Student: This site on a bacterial adenosine monophosphate-protein transferase mixes oily side chains with charged and polar ones. How can a binder cover the former while satisfying the latter?

The target is: MELHLVPIKKPAELNIILGQSHFIKTVEDLHEALVNAVPGIRFGLAFCEASGERLVRWSGTDEALIALARENALAIGAGHSFLIVLGNGFYPVNVLNAIKQVPEVCRIFCATANPVEVVIAESSQGRGILGVIDGSPPLGVEDEAGIAWRKEFLRRIGYKL

The starting 78-residue minibinder is: SARDNLNPAGLQKARDMALDILELTAARARKMNREQAEQFLREILNGFAYLPRRGFSQDEVQEVHRVFREEFRRRGLQ

Predicted structure:
């Protein structure tokens, strides 16, 4: 068994959502979930079929984002994985609940705009996602000034009243 | 673009919010190296997902995003 790191290739500001599901209808159901949750959402979506023709299946609302999703899905090459690339100005928090309610979605590995490296185990059978490296390790623990800043920021942007 | 869908009041509303949040964040960003500041910028921009709860339309949110990123760069914070 070999370990690999597969970097996600994307413009730095874009959010991605990486997960696993169990059936080809994933591309249609995720597309429907996204457009219903956020009218006008721009995204690309790819799913790695794990048997049969074993093709990268795709959907989306933006040709460039679809191309990014397909390229990254192929590079990851893990059966039953899916990748969503969200357009600039569209956010995981607004769609994650809808995605989690799609019956064939098994798990979400990450939702982030950070640089991501996908951790792959490869055997003679294929590839499996063990997890992700999402951004950088922490530099420390916040102090009182940091807590105050965080509380004010969350209220300024409308997360809290 | 979102700018094309906004009247002058909507543009000013978005600019005021972007500058308000920038004022809150600039001092902290100045203490960061470039890599930290770029990650900090992305975290702040993701927080703008919550602006609709304060009555911002999707077009206004995108304008806040654009102005904040432009001002963050203009001030040498990334």
């Amino acid at each position: 068994m070999e370990l690999h790191l597969v970097p996600i290739k994307k413009p730095a500001e874009l959010n991605i959502i990486l997960g696993q599901s169990h059936f080809i209808k994933t591309v249609e159901d995720l597309h429907e979930a996204l457009v219903n949750a956020v009218p006008g959402i721009r995204f690309g979506l790819a799913f790695c079929e794990a048997s049969g023709e074993r093709l990268v299946r795709w959907s989306g609302t933006d040709e460039a984002l679809i191309a990014l999703a397909r390229e990254n899905a192929l590079a990851i090459g893990a059966g039953h994985s899916f990748l969503i690339v969200l357009g600039n100005g569209f956010y995981p928090v607004n769609v994650l609940n809808a995605i989690k309610q799609v019956p064939e979605v098994c798990r979400i590995f990450c939702a982030t705009a950070n640089p991501v490296e996908v951790v792959i185990a490869e055997s003679s059978q294929g590839r499996g996602i063990l997890g992700v490296i999402d951004g950088s390790p922490p530099l420390g623990v916040e102090d009182e000034a940091g807590i105050a800043w965080r509380k004010e920021f969350l209220r300024r942007i409308g997360y809290k009243l | 673009s979102a700018r094309d869908n906004l009247n002058p009041a909507g543009l000013q509303k978005a600019r005021d919010m972007a500058l308000d949040i920038l004022e809150l964040t600039a001092a902290r960003a100045r203490k960061m190296n470039r890599e930290q500041a770029e990650q900090f910028l992305r975290e702040i921009l993701n927080g703008f997902a919550y602006l609709p709860r304060r009555g911002f339309s999707q077009d206004e949110v995108q304008e806040v995003h654009r102005v904040f990123r432009e001002e963050f760069r203009r001030r040498g914070l990334q």

Tutor: We can compare each mutant with the template, the best design so far. All structures and binding effects here are computed, so experiments might disagree.

Student: What does Gln36→Met + Ala49→Tyr do in the binder?

Tutor: It is predicted to diminish binding. In helix 2, Gln36 rests against target Leu139, and Ala49 against target Tyr91. The mutant has no reliable placement; tyrosine may crowd the site, but either swap could be responsible.

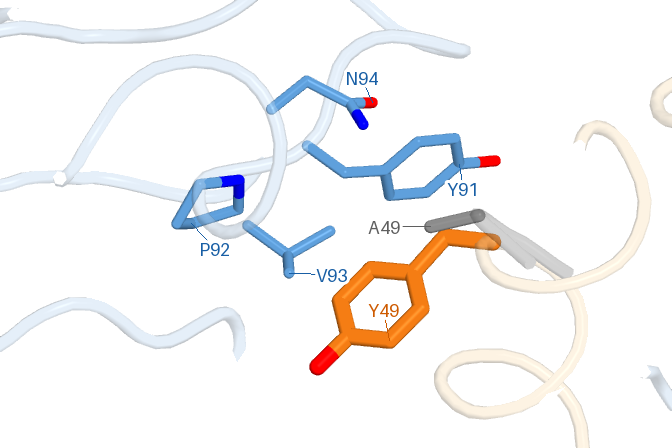
Ala49→Tyr beside target Tyr91 and Asn94, with the old side chain gray, the new orange and the target blue. Each close-up shows one of several predicted models, with close polar atoms joined by dashes; a bond that most other predictions lack is treated as absent in the text.

Student: And Tyr50→Phe + His65→Ile?

Tutor: Predicted binding stays about level, so the template stands. Phenylalanine keeps tyrosine's contacts with target Val93, Ile157, Gly158 and Tyr159. In helix 3, isoleucine loses histidine's hydrogen bond to target Asn88 and only grazes Tyr91.

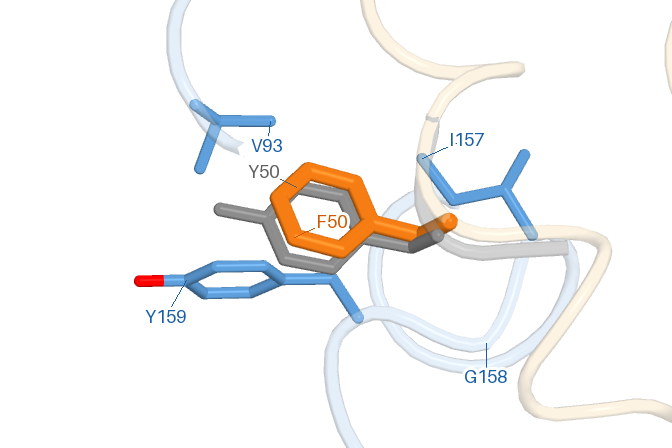
Tyr50→Phe among target Val93, Ile157, Gly158 and Tyr159.

Student: What about Gln39→Arg + Phe48→Leu?

Tutor: This helix 2 pair is predicted to diminish binding. The template's Gln39 hydrogen-bonds to target Ser136, while Phe48 brushes target Tyr91 and Ile157. The mutant's placement is uncertain, leaving the cause unclear.

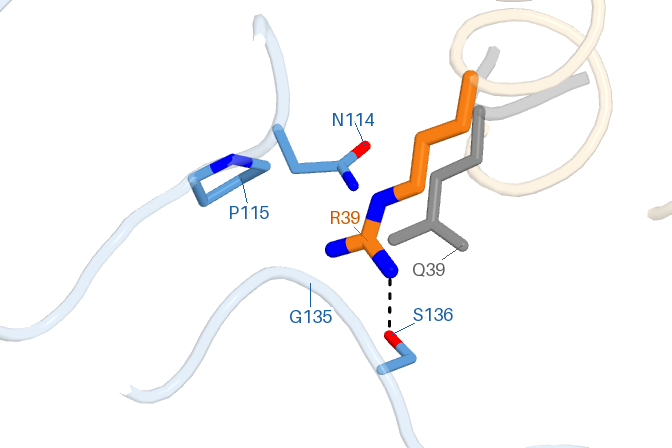
Gln39→Arg near target Asn114 and Ser136.

Student: His65→Ser alone?

Tutor: Little change in binding is predicted, and the swap is not kept. Serine also trades the bond to target Asn88 for a faint touch on Tyr91, suggesting that bond contributes little.

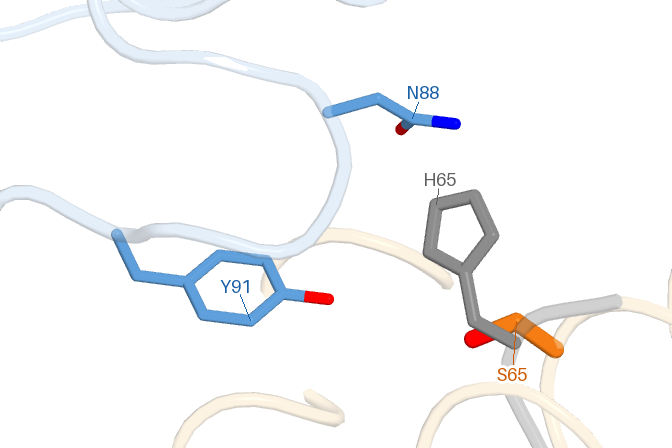
His65→Ser with target Asn88 and Tyr91.

Student: How does Thr25→Ser fare?

Tutor: It is predicted to boost binding and becomes the template. In helix 1, threonine leans on target Trp149, whereas serine hydrogen-bonds to it. Binder Ile44 also reaches that ring, although Leu24 loses a backbone hydrogen bond to it. Removing a methyl group may let the tryptophan settle better.

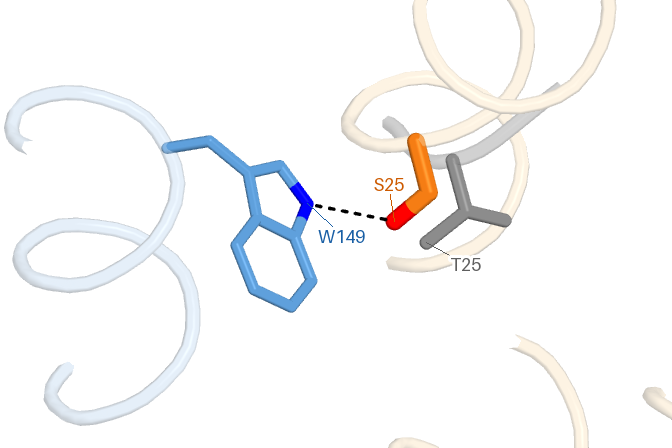
Thr25→Ser beside target Trp149.

Student: And Tyr50→Phe + Gln62→Phe?

Tutor: Binding is predicted to hold roughly steady, so neither is kept. Position 50 retains its contacts, again suggesting a dispensable hydroxyl. In helix 3, Gln62 skims target Phe90; phenylalanine lies against both Gly89 and Phe90, without evident benefit.

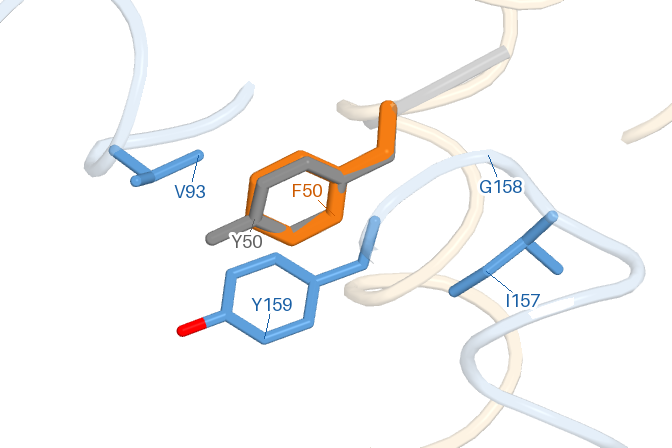
Tyr50→Phe with target Val93, Ile157 and Tyr159.

Student: What happens with Ile21→Phe + Leu51→Val?

Tutor: They are predicted to diminish binding sharply. Ile21, in helix 1, nestles against target Phe153, Arg156 and Ile157; Leu51 meets that same Ile157 from helix 2. No dependable complex emerges. Both replacements are oily, so shape probably matters.

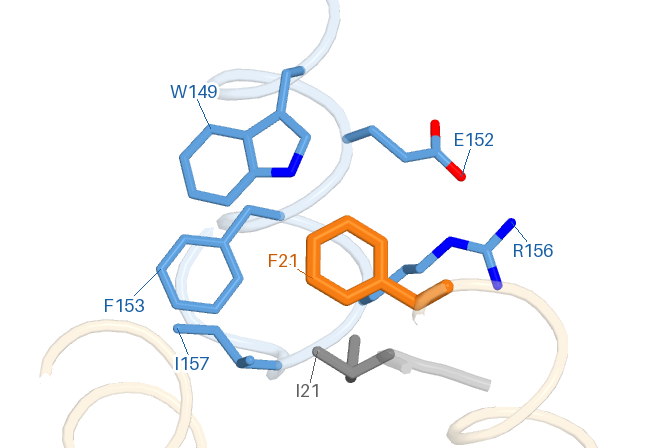
Ile21→Phe near target Phe153, Arg156 and Ile157.

Student: Ile21→Gln + Leu24→Met?

Tutor: Predicted binding is greatly diminished, with no clear bound arrangement. The template's Leu24 fits among target Trp149, Glu152, Phe153 and Arg156. Polar glutamine, flexible methionine or both may unsettle this patch.

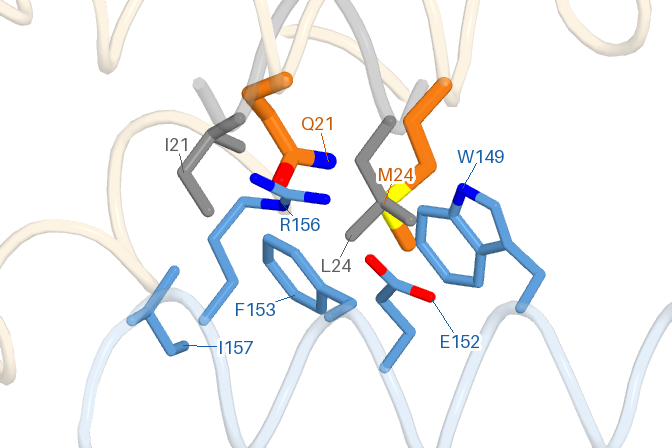
Ile21→Gln + Leu24→Met facing target Trp149, Phe153 and Arg156.

Student: How about Leu24→Trp + Arg69→Phe?

Tutor: This mutant is predicted to diminish binding severely and cannot be placed reliably. Tryptophan may overfill leucine's space, while phenylalanine cannot replace the salt bridge from Arg69, in helix 3, to target Glu13.

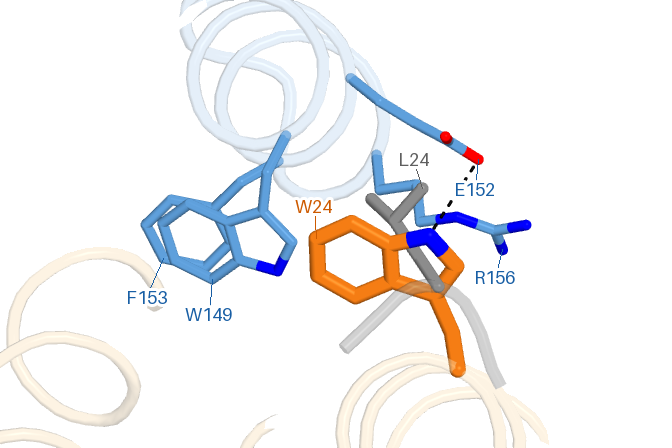
Leu24→Trp among target Trp149, Glu152, Phe153 and Arg156.

Student: And Asp20→Thr + Arg28→Leu?

Tutor: Together these helix 1 swaps are predicted to diminish binding. Leucine preserves arginine's contact with target Trp149. Threonine still touches target Arg156 but loses aspartate's salt bridge and backbone hydrogen bond, a plausible cause that this pair cannot isolate.

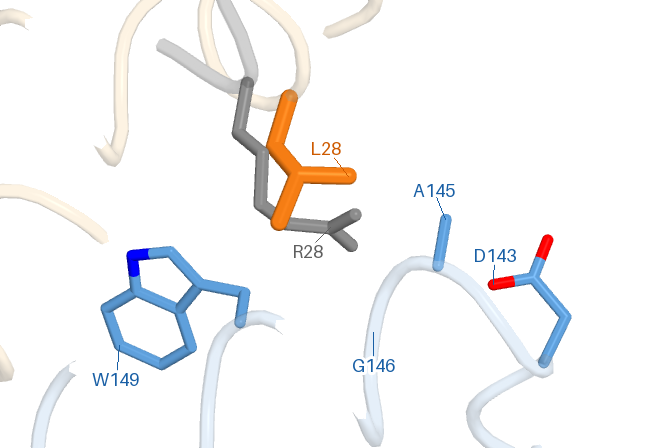
Arg28→Leu near target Gly146 and Trp149.

Student: What comes of Asn46→Leu + Arg53→Gln?

Tutor: Diminished binding is the prediction. Helix 2 loses hydrogen bonds from Asn46 to target Asn15 and from Arg53 to the target backbone at Gly158 and Tyr159. Leucine finds no lasting partner, and the shorter glutamine hardly reaches. Binder Leu51 also loses its backbone bond to target Ile157.

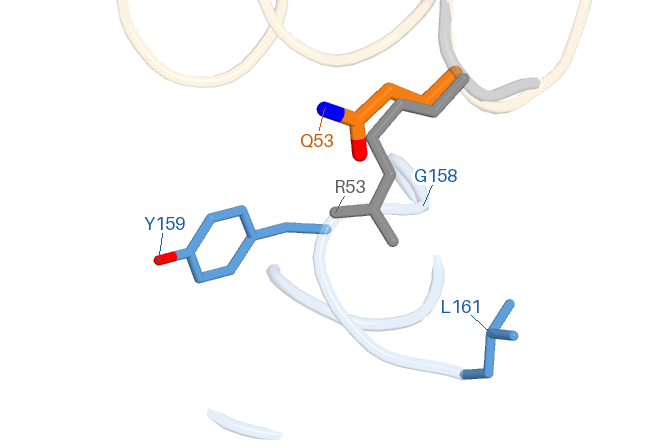
Arg53→Gln beside target Gly158 and Tyr159.

Student: Leu24→Glu by itself?

Tutor: It is predicted to diminish binding. Glutamate gains a salt bridge to target Arg156, but sits near negative Glu152 and abandons Trp149 and Phe153. Binder Ser25 loses its hydrogen bond too. The new charge pair apparently cannot repay those costs.

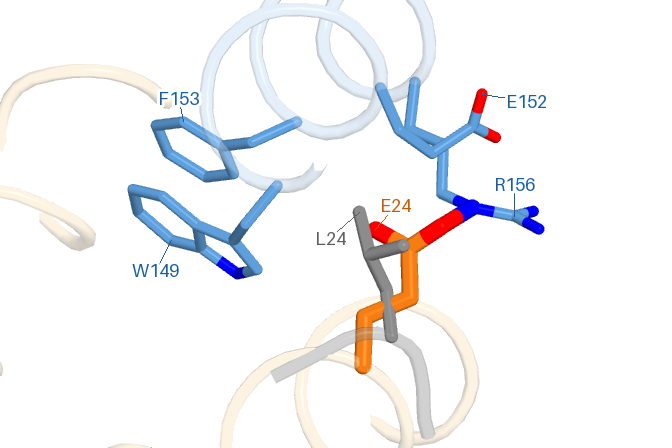
Leu24→Glu with target Trp149, Glu152, Phe153 and Arg156.

Student: What about Leu41→Lys + Ala49→Gly?

Tutor: The pair is predicted to boost binding, and both join the template. In helix 2, Leu41 has no stable target partner, whereas lysine forms a salt bridge with target Glu13. Glycine exchanges alanine's contact with target Tyr91 for a backbone hydrogen bond to Asn94, and binder Phe48 settles against that tyrosine. Either swap could supply the gain.

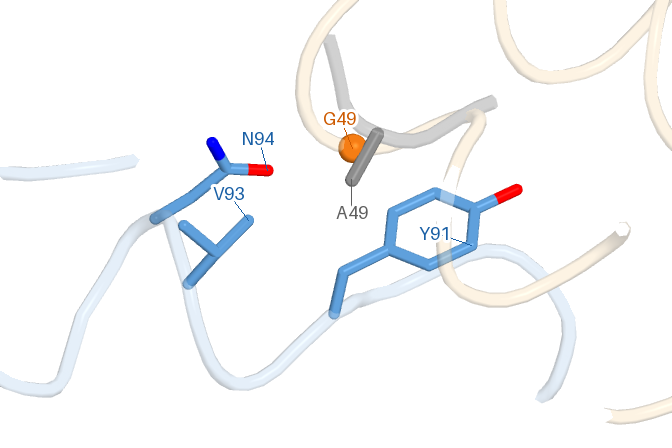
Ala49→Gly near target Tyr91, Val93 and Asn94.

Student: And Leu51→Asp + Arg69→Met?

Tutor: They are predicted to diminish binding drastically, leaving no trustworthy pose. Aspartate puts charge where leucine meets oily target Ile157, and methionine cannot keep arginine's salt bridge to target Glu13.

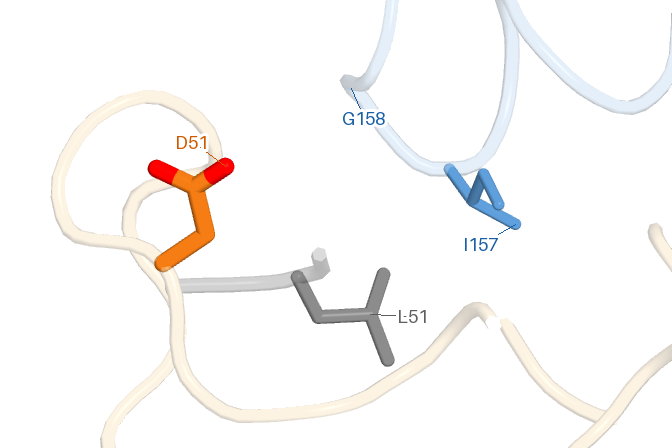
Leu51→Asp overlaid on the template's pose, beside target Ile157 and Gly158.

Student: What does Leu51→Val do alone?

Tutor: Even this is predicted to diminish binding greatly, with placement again uncertain. Shorter, branched valine may miss target Ile157 or strain the helix. This swap could suffice to explain the earlier result with Ile21→Phe.

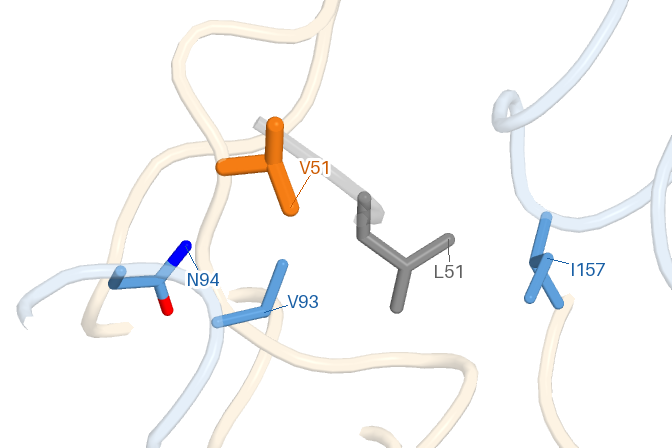
Leu51→Val overlaid on the template's pose, near target Val93, Asn94 and Ile157.

Student: Leu51→Pro?

Tutor: Predicted binding is again steeply diminished, without a convincing complex. Proline lacks a backbone amide hydrogen and may distort the helix where leucine meets target Ile157.

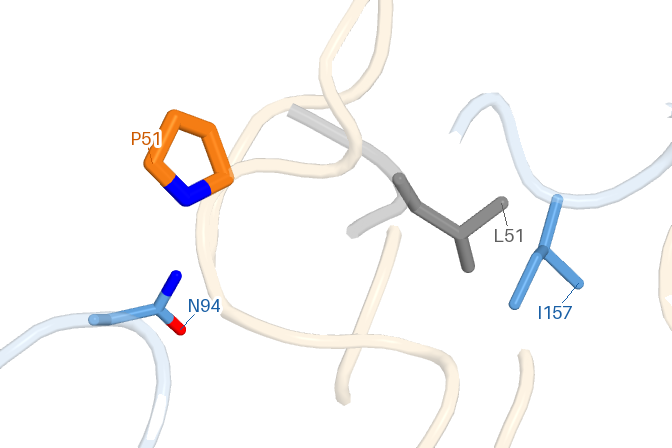
Leu51→Pro overlaid on the template's pose, with target Asn94 and Ile157.

Student: How does Gln39→Gly + Arg69→Ser fare?

Tutor: It is predicted to boost binding and becomes the template. Position 39 loses its hydrogen bond to target Ser136, and position 69 its salt bridge to target Glu13. However, binder Arg42 gains packing and a hydrogen bond with target Asn114, and binder Glu38 no longer sits close to the like-charged Glu13. Those indirect changes may explain the gain, though neither swap can take sole credit.

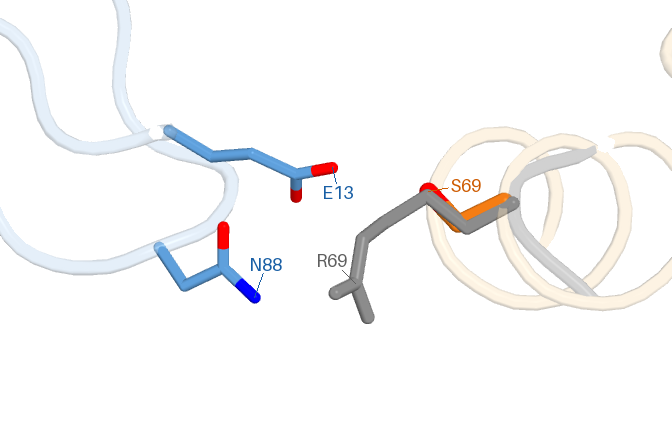
Arg69→Ser near target Glu13 and Asn88.

Student: And Lys41→Ile + Phe48→Trp?

Tutor: This mutant is predicted to diminish binding sharply. Isoleucine loses the salt bridge to target Glu13, while tryptophan touches target Tyr91 and Ile157 as phenylalanine does. The lost charge may matter especially with Arg69 gone, but the larger ring could also contribute.

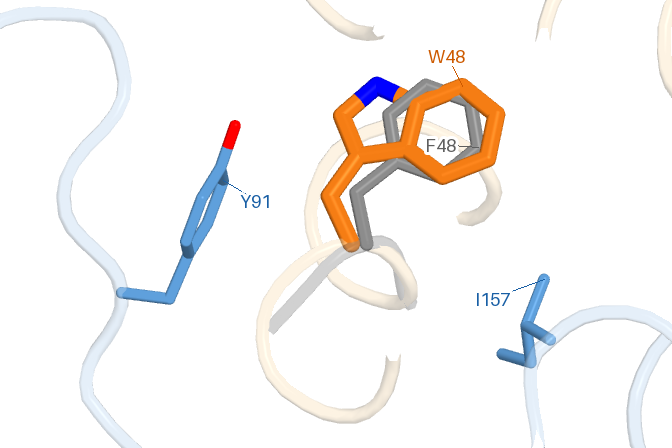
Phe48→Trp beside target Tyr91 and Ile157.

Student: Which design comes out best?

Tutor: The one carrying Thr25→Ser + Gln39→Gly + Leu41→Lys + Ala49→Gly + Arg69→Ser, which together are predicted to boost binding greatly over the start.

Its sequence is: SARDNLNPAGLQKARDMALDILELSAARARKMNREQAEGFKREILNGFGYLPRRGFSQDEVQEVHRVFSEEFRRRGLQ

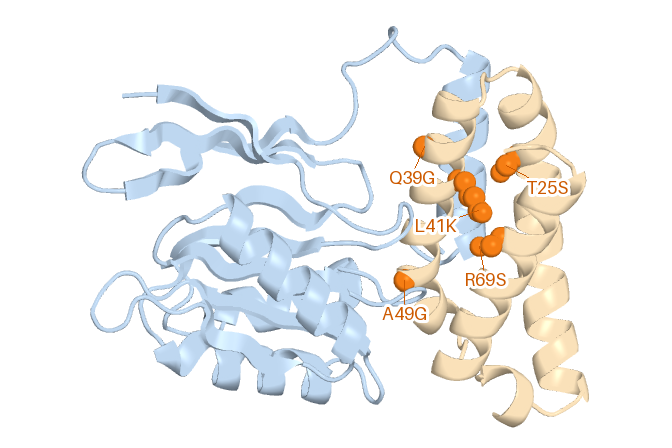
The final complex, with the target pale blue, the binder pale orange and side chains that differ from the start as orange spheres.

Student: So what does this target want from a binder?

Tutor: The predictions favor closely fitted oily side chains along the target helix bearing Trp149, Phe153 and Ile157. The binder supplies Ile21, Leu24, Phe40, Ile44 and Leu51, with the clearest evidence for the two leucines. Phe48 and either tyrosine or phenylalanine at 50 extend that cover to target Tyr91 and Val93.

Around this core, they favor a small hydrogen-bonding serine at 25. On evidence from paired swaps, they also favor glycine at 49, hydrogen-bonding side chains at 46 and 53, and complementary charges: Asp20 for target Arg156, and Lys41 for target Glu13. Position 65 is tolerant, and the original polar contacts at 39 and 69 appear dispensable.

They disfavor negative charge at 24, valine or proline at 51, and, less certainly, aspartate at 51 or bulky rings at 24 and 49.